Side-chain changes in a minibinder designed against TsaE

The target is the tRNA threonylcarbamoyladenosine biosynthesis protein TsaE from a Candidatus Saccharibacteria bacterium.

Target sequence: MWQIESSSSDATYAIGERFGNLCRGGEVFVLSSDLGGGKTTFTKGLAAGAGCKDIVGSPSFTINRIYPCTNNRTLYHFDFYRLGDAGIVGQELKEALEEPGSIVVIEWADIVKDLLPKRSINIVFERIADNENARQLSIEYPEGMSYLITRTKK

Starting binder sequence: QKKRSEREREYREAKKEAREKLRRLREAGEEEKAEKLLMLISELQYYFYLGDEEEFQKVKRKILN

A model of the two together, with the target as the first chain:
Amino acid sequence: MWQIESSSSDATYAIGERFGNLCRGGEVFVLSSDLGGGKTTFTKGLAAGAGCKDIVGSPSFTINRIYPCTNNRTLYHFDFYRLGDAGIVGQELKEALEEPGSIVVIEWADIVKDLLPKRSINIVFERIADNENARQLSIEYPEGMSYLITRTKK
Amino acid sequence: QKKRSEREREYREAKKEAREKLRRLREAGEEEKAEKLLMLISELQYYFYLGDEEEFQKVKRKILN
Repeated sequence: MWQIESSSSDATYAIGERFGNLCRGGEVFVLSSDLGGGKTTFTKGLAAGAGCKDIVGSPSFTINRIYPCTNNRTLYHFDFYRLGDAGIVGQELKEALEEPGSIVVIEWADIVKDLLPKRSINIVFERIADNENARQLSIEYPEGMSYLITRTKK
Repeated sequence: QKKRSEREREYREAKKEAREKLRRLREAGEEEKAEKLLMLISELQYYFYLGDEEEFQKVKRKILN
């Protein structure tokens, strides 16, 4: 497990961007926090670092978003915040996880816990009591994924 | 008169075909076409969940063309 402190939303974005720059394709990020914990800011950074584009004209933001990224990769961002049951949306996640080279980012994963693969990278965002803009990121990653954190050890 | 389960099956079959086309476009180096197909997949998903059968069918035809 690795821990990183972020002093601001800009720092959280930069941390996400560093992870995105290091993605090879096939990564699964599971983000946990309370509301306003920086998960979306981290995800925006991650998408930028992986060279992902917003799809102009995409009408739905309620469940997932699809971003084309460089090197023939797709970033899928799932947010299960308001769902009591994954239903057919769990199938969308399952299909994304099976796509070769995809990058998958999941917020509020409790209702899809059983679908999460062993390669999942778990990032927990915790507030730092005396600075409401600061976060501690605790990162658990499987063997073989040290390439994502070697540059962030400092 | 289509039932919910038949609409779900049709949607999933269309997505499977679209994702296979996406894989082929990427193997061929057709990055711009692959990006456009991803947009259509996103629209297909949107109209399916909205329940707009007319627009769903229009997007499905664009994908299968």

All structures and shifts in binding described here come from computation, and none has been measured.

The first round makes Ser42Gln and Tyr46Asn in the binder's second helix, and the predicted binding outlook is positive. Ser42 hydrogen-bonds to target Ser58, whereas the longer glutamine reaches the backbone of target Asn64 and Ile66 and rests against Ile66. Its amide plausibly suits the exposed backbone of this strand. Asn46 keeps the tyrosine's contact with target Pro59. Neither change can be credited alone, and both enter the template, the best design so far, on which each new variant is built and against which it is judged.

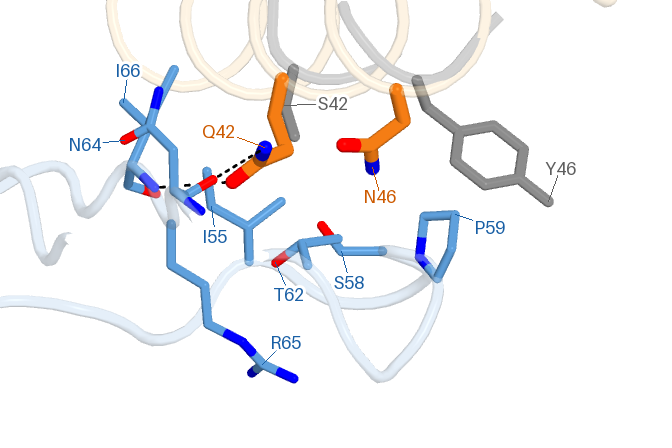
Ser42Gln and Tyr46Asn near target Ser58, Pro59, Asn64 and Ile66, with old side chains gray, new ones orange and target residues blue. Dashes in these pictures mark polar contacts in a single prediction; a bond that most other predictions lack is treated as absent in the text.

Round two makes Leu22Arg in the first helix, probably a neutral change. The leucine only grazes target Thr74, and the arginine hydrogen-bonds to it. However, binder Arg26 loses its salt bridge to target Glu99, and binder Leu38 loses contact with Thr74. The gains and losses may cancel, and the template keeps leucine.

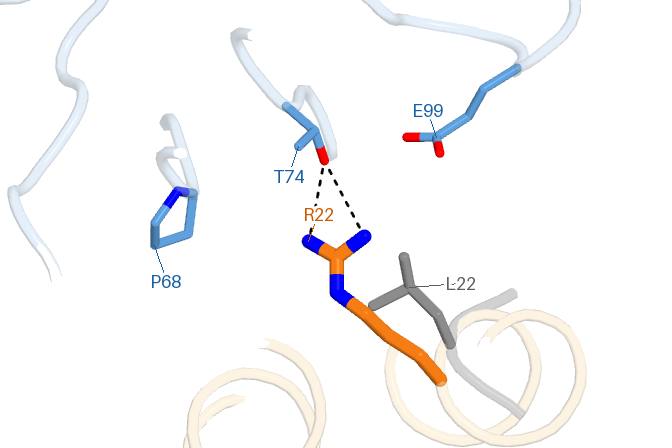
Leu22Arg beside target Pro68, Thr74 and Glu99.

For the Tyr11Asp and Glu35Lys variant of round three, the interface is predicted to be far weaker. No reliable binding arrangement emerges, so only the old contacts offer clues. Binder Tyr11 lies against target Glu92 and hydrogen-bonds to it, while binder Glu35 forms a salt bridge with target Lys53. Each replacement would bring like charges together, so either could be responsible. Both are discarded.

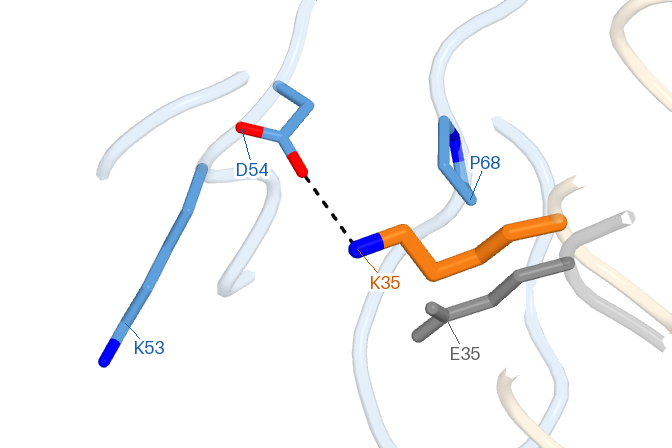
Glu35Lys with target Lys53, Asp54 and Pro68.

Round four, Lys15Arg, gives a predicted gain in affinity. The lysine forms salt bridges with Glu92 and Glu95 on a target helix. The arginine retains the bridge to Glu95, lies against both glutamates and adds a hydrogen bond to target Gln91. Its broad guanidinium group may cover this acidic surface better, even though binder Arg12 loses its contacts there. Arg15 joins the template.

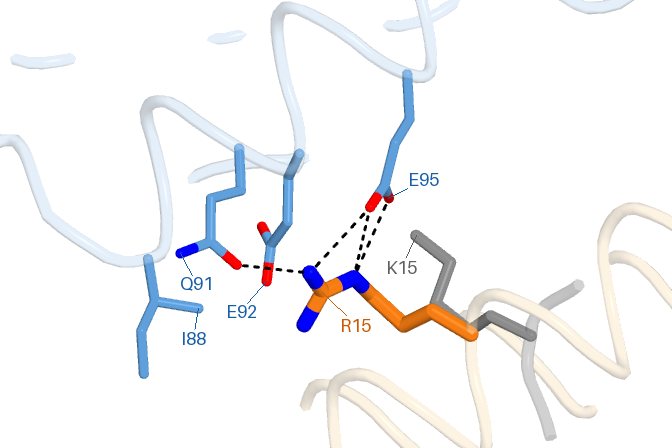
Lys15Arg facing target Ile88, Gln91, Glu92 and Glu95.

Round five introduces Arg19Tyr, for which the computed outlook is strongly negative. Binder Arg19 rests against target Glu95 and forms a salt bridge with it. The tyrosine instead touches and hydrogen-bonds to target Tyr76, and binder Arg15 loses its bond to target Gln91. A neutral ring seems a poor substitute for a positive charge beside this acidic helix, so Arg19 stays.

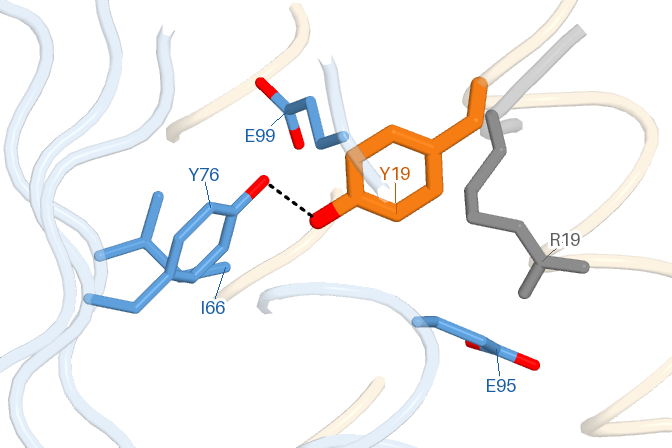
Arg19Tyr among target Ile66, Tyr76, Glu95 and Glu99.

Round six returns to Leu22Arg, now alongside Arg15, and the result is probably a much worse binder. Where leucine skims target Glu99, arginine forms a salt bridge with it and a hydrogen bond to target Thr74. Yet binder Arg26 loses its hold on target Arg73, and binder Arg15 its bond to target Gln91. Disturbed neighbors may outweigh the new bonds, although the contacts do not clearly explain why the same change was neutral earlier. It is not kept.

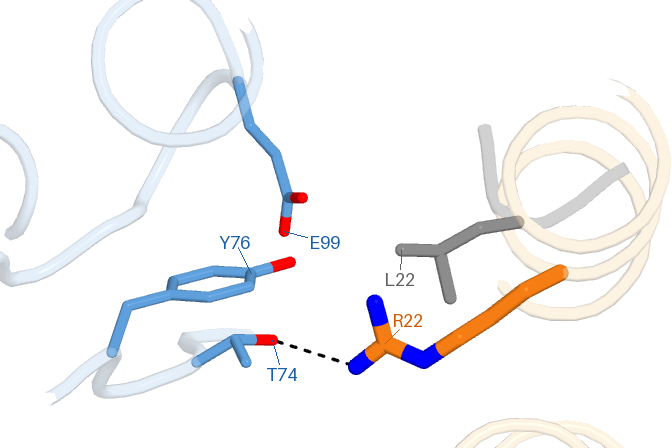
Leu22Arg with target Thr74, Tyr76 and Glu99.

For the Arg26Phe and Asn46Thr variant of round seven, binding is expected to be much weaker. Binder Arg26 hydrogen-bonds to target Thr74 and the backbone of Asn72 and Arg73, and forms a salt bridge with Glu99. Phenylalanine, which has no polar side-chain group, keeps only the contacts with Asn72. At binder position 46, a contact with target Thr62 gives way to one with Pro59. Losing the arginine's network is the likelier cause, but the changes are not separated, and both are dropped.

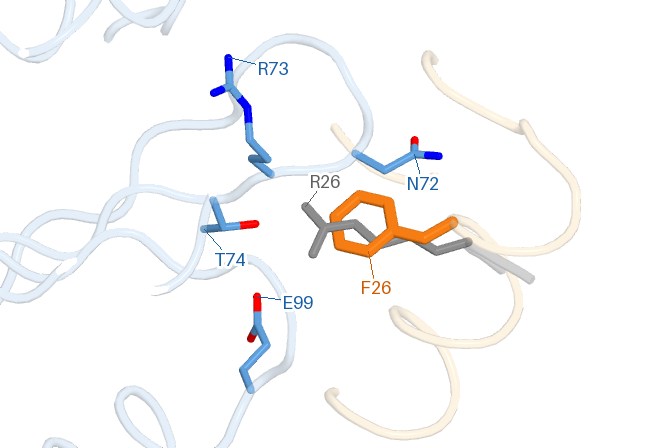
Arg26Phe against target Asn72, Arg73, Thr74 and Glu99.

Round eight, Glu35Asp, leaves predicted affinity about level. The shorter aspartate preserves both the salt bridge to target Lys53 and the contact with target Pro68, though it no longer lies along the lysine. This suggests that the exact length of the acidic side chain matters little here. The template retains Glu35.

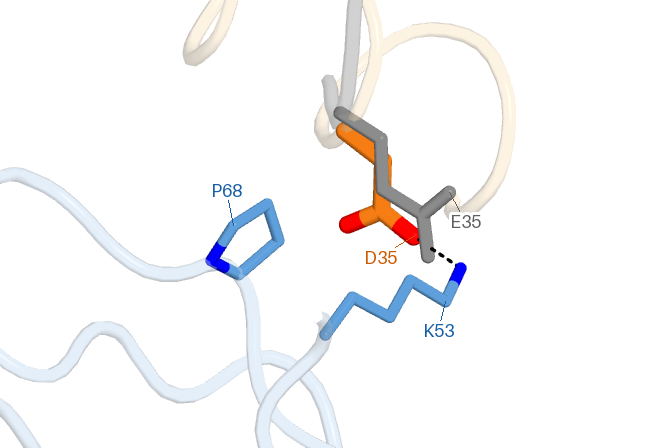
Glu35Asp beside target Lys53 and Pro68.

In round nine the change is Arg12Phe, and the modelled outlook is favorable. In the template, Arg12 makes only marginal contact with target Gln91. The phenylalanine lies across target Ile88, Gln91, Glu92 and Glu95, where its ring can cover the isoleucine and the nonpolar stems of the polar side chains. This added burial probably outweighs the loss of hydrogen bonds from binder Arg15 to target Gln91 and from binder Gln42 to the target's Asn64 backbone. Phe12 is carried forward.

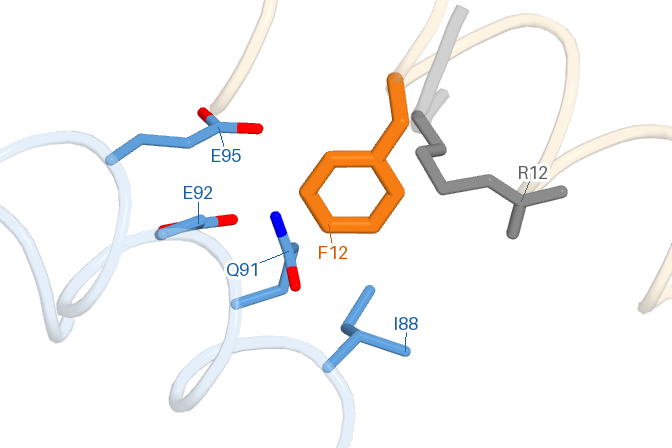
Arg12Phe with target Ile88, Gln91, Glu92 and Glu95.

Round ten makes Leu22Phe, probably a far poorer binder. The leucine brushes target Glu99, and the ring merely brushes target Thr74. Meanwhile, binder Arg26 loses its salt bridge to Glu99, which binder Arg19 takes up, and binder Leu38 and Ile41 lose contact with target Thr74 and Ile66, respectively. The larger side chain appears to unsettle its surroundings while adding little itself. Leucine remains.

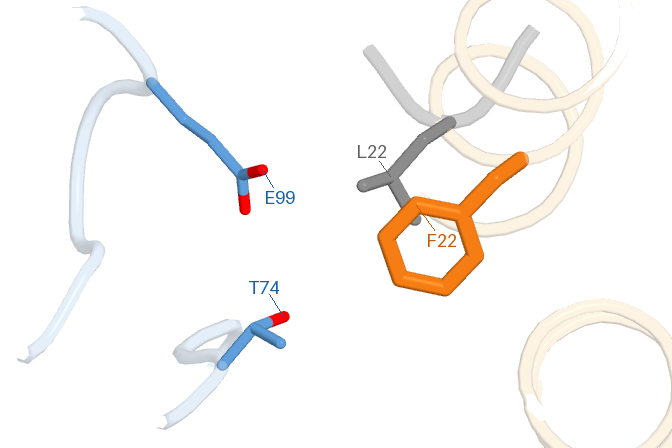
Leu22Phe near target Thr74 and Glu99.

For the Arg19Gly and Leu50Phe variant of round eleven, the interface is computed to be far weaker. Glycine makes no lasting contact, forfeits the salt bridge to target Glu95 and may destabilize the binder's first helix. Binder Phe50 extends the leucine's contact with target Phe61 to Thr62 and Ile63. The loss of Arg19 is the natural suspect, given round five, but the separate effect of Phe50 is unknown. Neither change is retained.

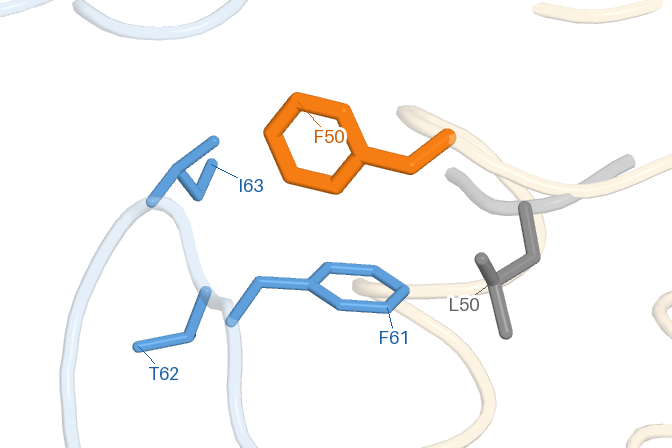
Leu50Phe next to target Phe61, Thr62 and Ile63.

Round twelve, Gln42Arg, brings a predicted loss of affinity. The arginine keeps the glutamine's hydrogen bond to the backbone of target Ile66, lies against Asn64 and Ile66, and adds a salt bridge to target Asp54. Elsewhere, binder Tyr11, Arg26 and Glu35 each give up a contact while other residues gain some. The longer side chain may shift the binder's seating, but the contacts alone do not account for the decline. Gln42 stays.

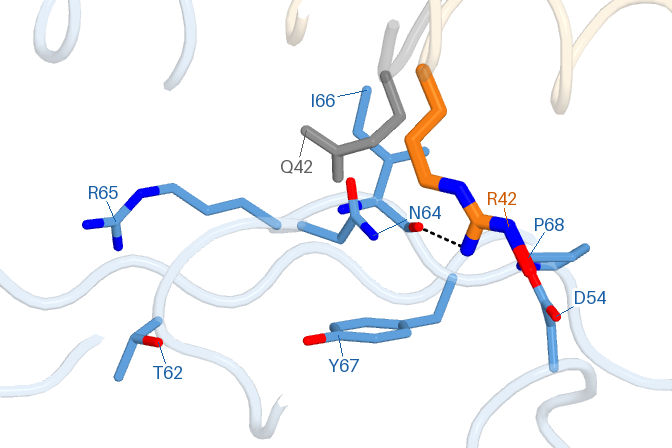
Gln42Arg near target Asp54, Asn64 and Ile66.

Round thirteen pairs Leu22Asn with Glu31Gln, and the predicted outlook is very poor. Binder Leu22 lightly touches target Glu99, and binder Glu31 the target stretch from Cys69 to Asn72. Neither replacement holds a steady contact, and binder Arg26 again slips from target Arg73. Such faint original contacts explain little. The leucine may support the binder's own fold, but this pair cannot establish that, and it is set aside.

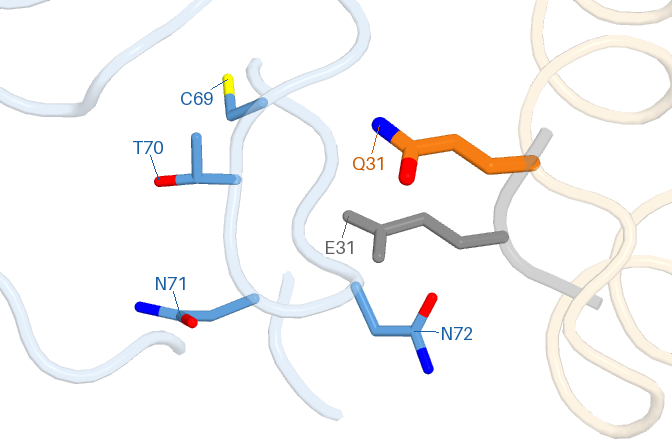
Glu31Gln beside target Cys69, Thr70, Asn71 and Asn72.

Round fourteen repeats Arg19Tyr, now with Phe12 present, and probably yields a worse binder. The tyrosine again trades the salt bridge with target Glu95 for contact and a hydrogen bond with target Tyr76. The penalty is smaller than in round five, but its recurrence supports the inference that position 19 benefits from a positive charge. The template is unchanged.

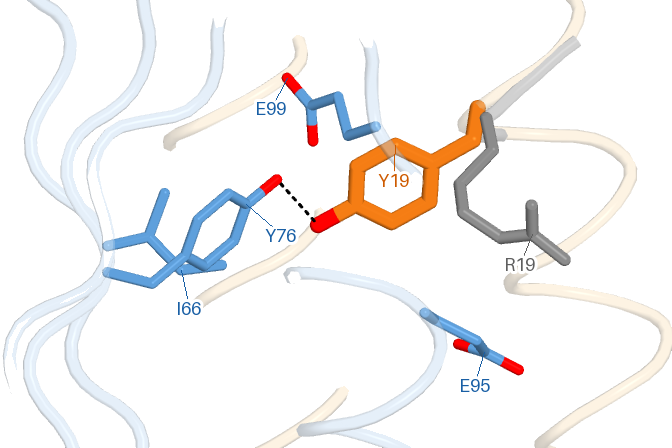
Arg19Tyr with target Ile66, Tyr76, Glu95 and Glu99.

For the Glu31Asp and Asn46His variant of round fifteen, the model predicts weaker binding. Shortening binder residue 31 reduces its already faint contacts to a brush with target Asn72. Binder Asn46 rests against target Phe61, whereas histidine finds no stable partner, and binder Leu50 also loses Phe61. Uncovering that aromatic ring could explain the decline, although a contribution from Asp31 cannot be excluded. Both changes are rejected.

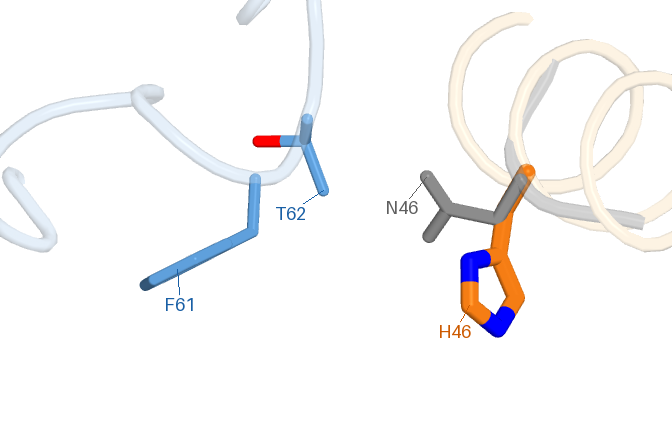
Asn46His near target Phe61 and Thr62.

Round sixteen combines Arg15Pro with Gln42Lys and gives a large predicted loss of affinity. The variant cannot be placed on the target with any confidence. Proline removes the charge that pairs with target Glu95 and is likely to distort the first helix, while lysine replaces the amide that bonds to the backbone of target Ile66. Their effects cannot be separated, and neither is kept.

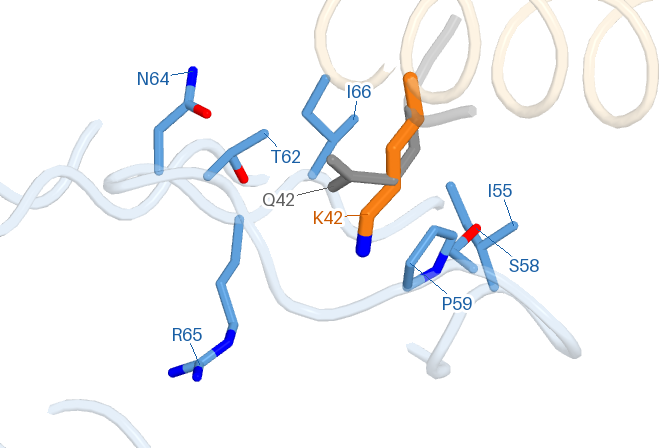
Gln42Lys with target Ser58, Asn64, Arg65 and Ile66.

The best design overall is the template from round nine, carrying Arg12Phe, Lys15Arg, Ser42Gln and Tyr46Asn. Its interface is modelled with confidence, and it is predicted to bind far better than the starting design.

Final binder sequence: QKKRSEREREYFEARKEAREKLRRLREAGEEEKAEKLLMLIQELQNYFYLGDEEEFQKVKRKILN

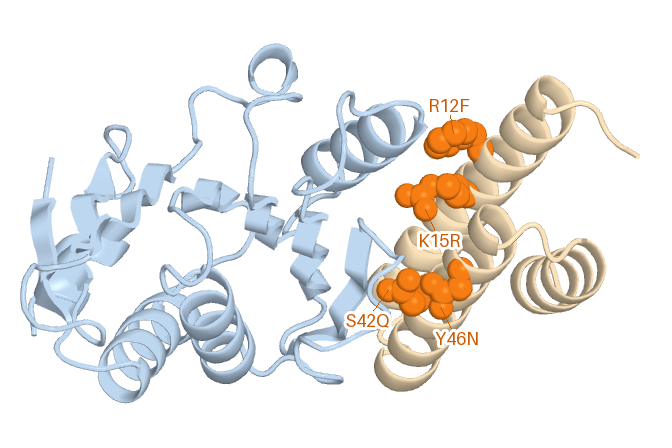
The final complex, with the target pale blue, the binder pale orange and the side chains that differ from the start as orange spheres.

Against this target, the predictions favor a binder that meets the helix bearing Ile88, Glu92 and Glu95 with both aromatic rings and positive charges. Phenylalanine at binder position 12 covers this surface alongside Tyr11, Phe48 and Tyr49, although the last two were never varied. Arginines at binder positions 15 and 19 pair with target Glu95, and another at 26 ties target Glu99 to the segment from Asn72 to Thr74.

On the second helix, the predictions favor an acidic residue of either length at position 35, facing target Lys53, and glutamine over arginine at 42, facing exposed strand backbone. Binder Leu38 and Ile41 supply nonpolar cover for target Ile66, while Asn46, adopted together with Gln42, joins Leu50 against target Phe61. The predictions argue against removing the arginines at 19 or 26, placing like charges opposite each other, putting proline or glycine within the first helix, and replacing Leu22, despite its slight contact with the target. They also caution against judging a change by its own new bonds, since several variants gain a hydrogen bond or salt bridge and are still expected to bind worse.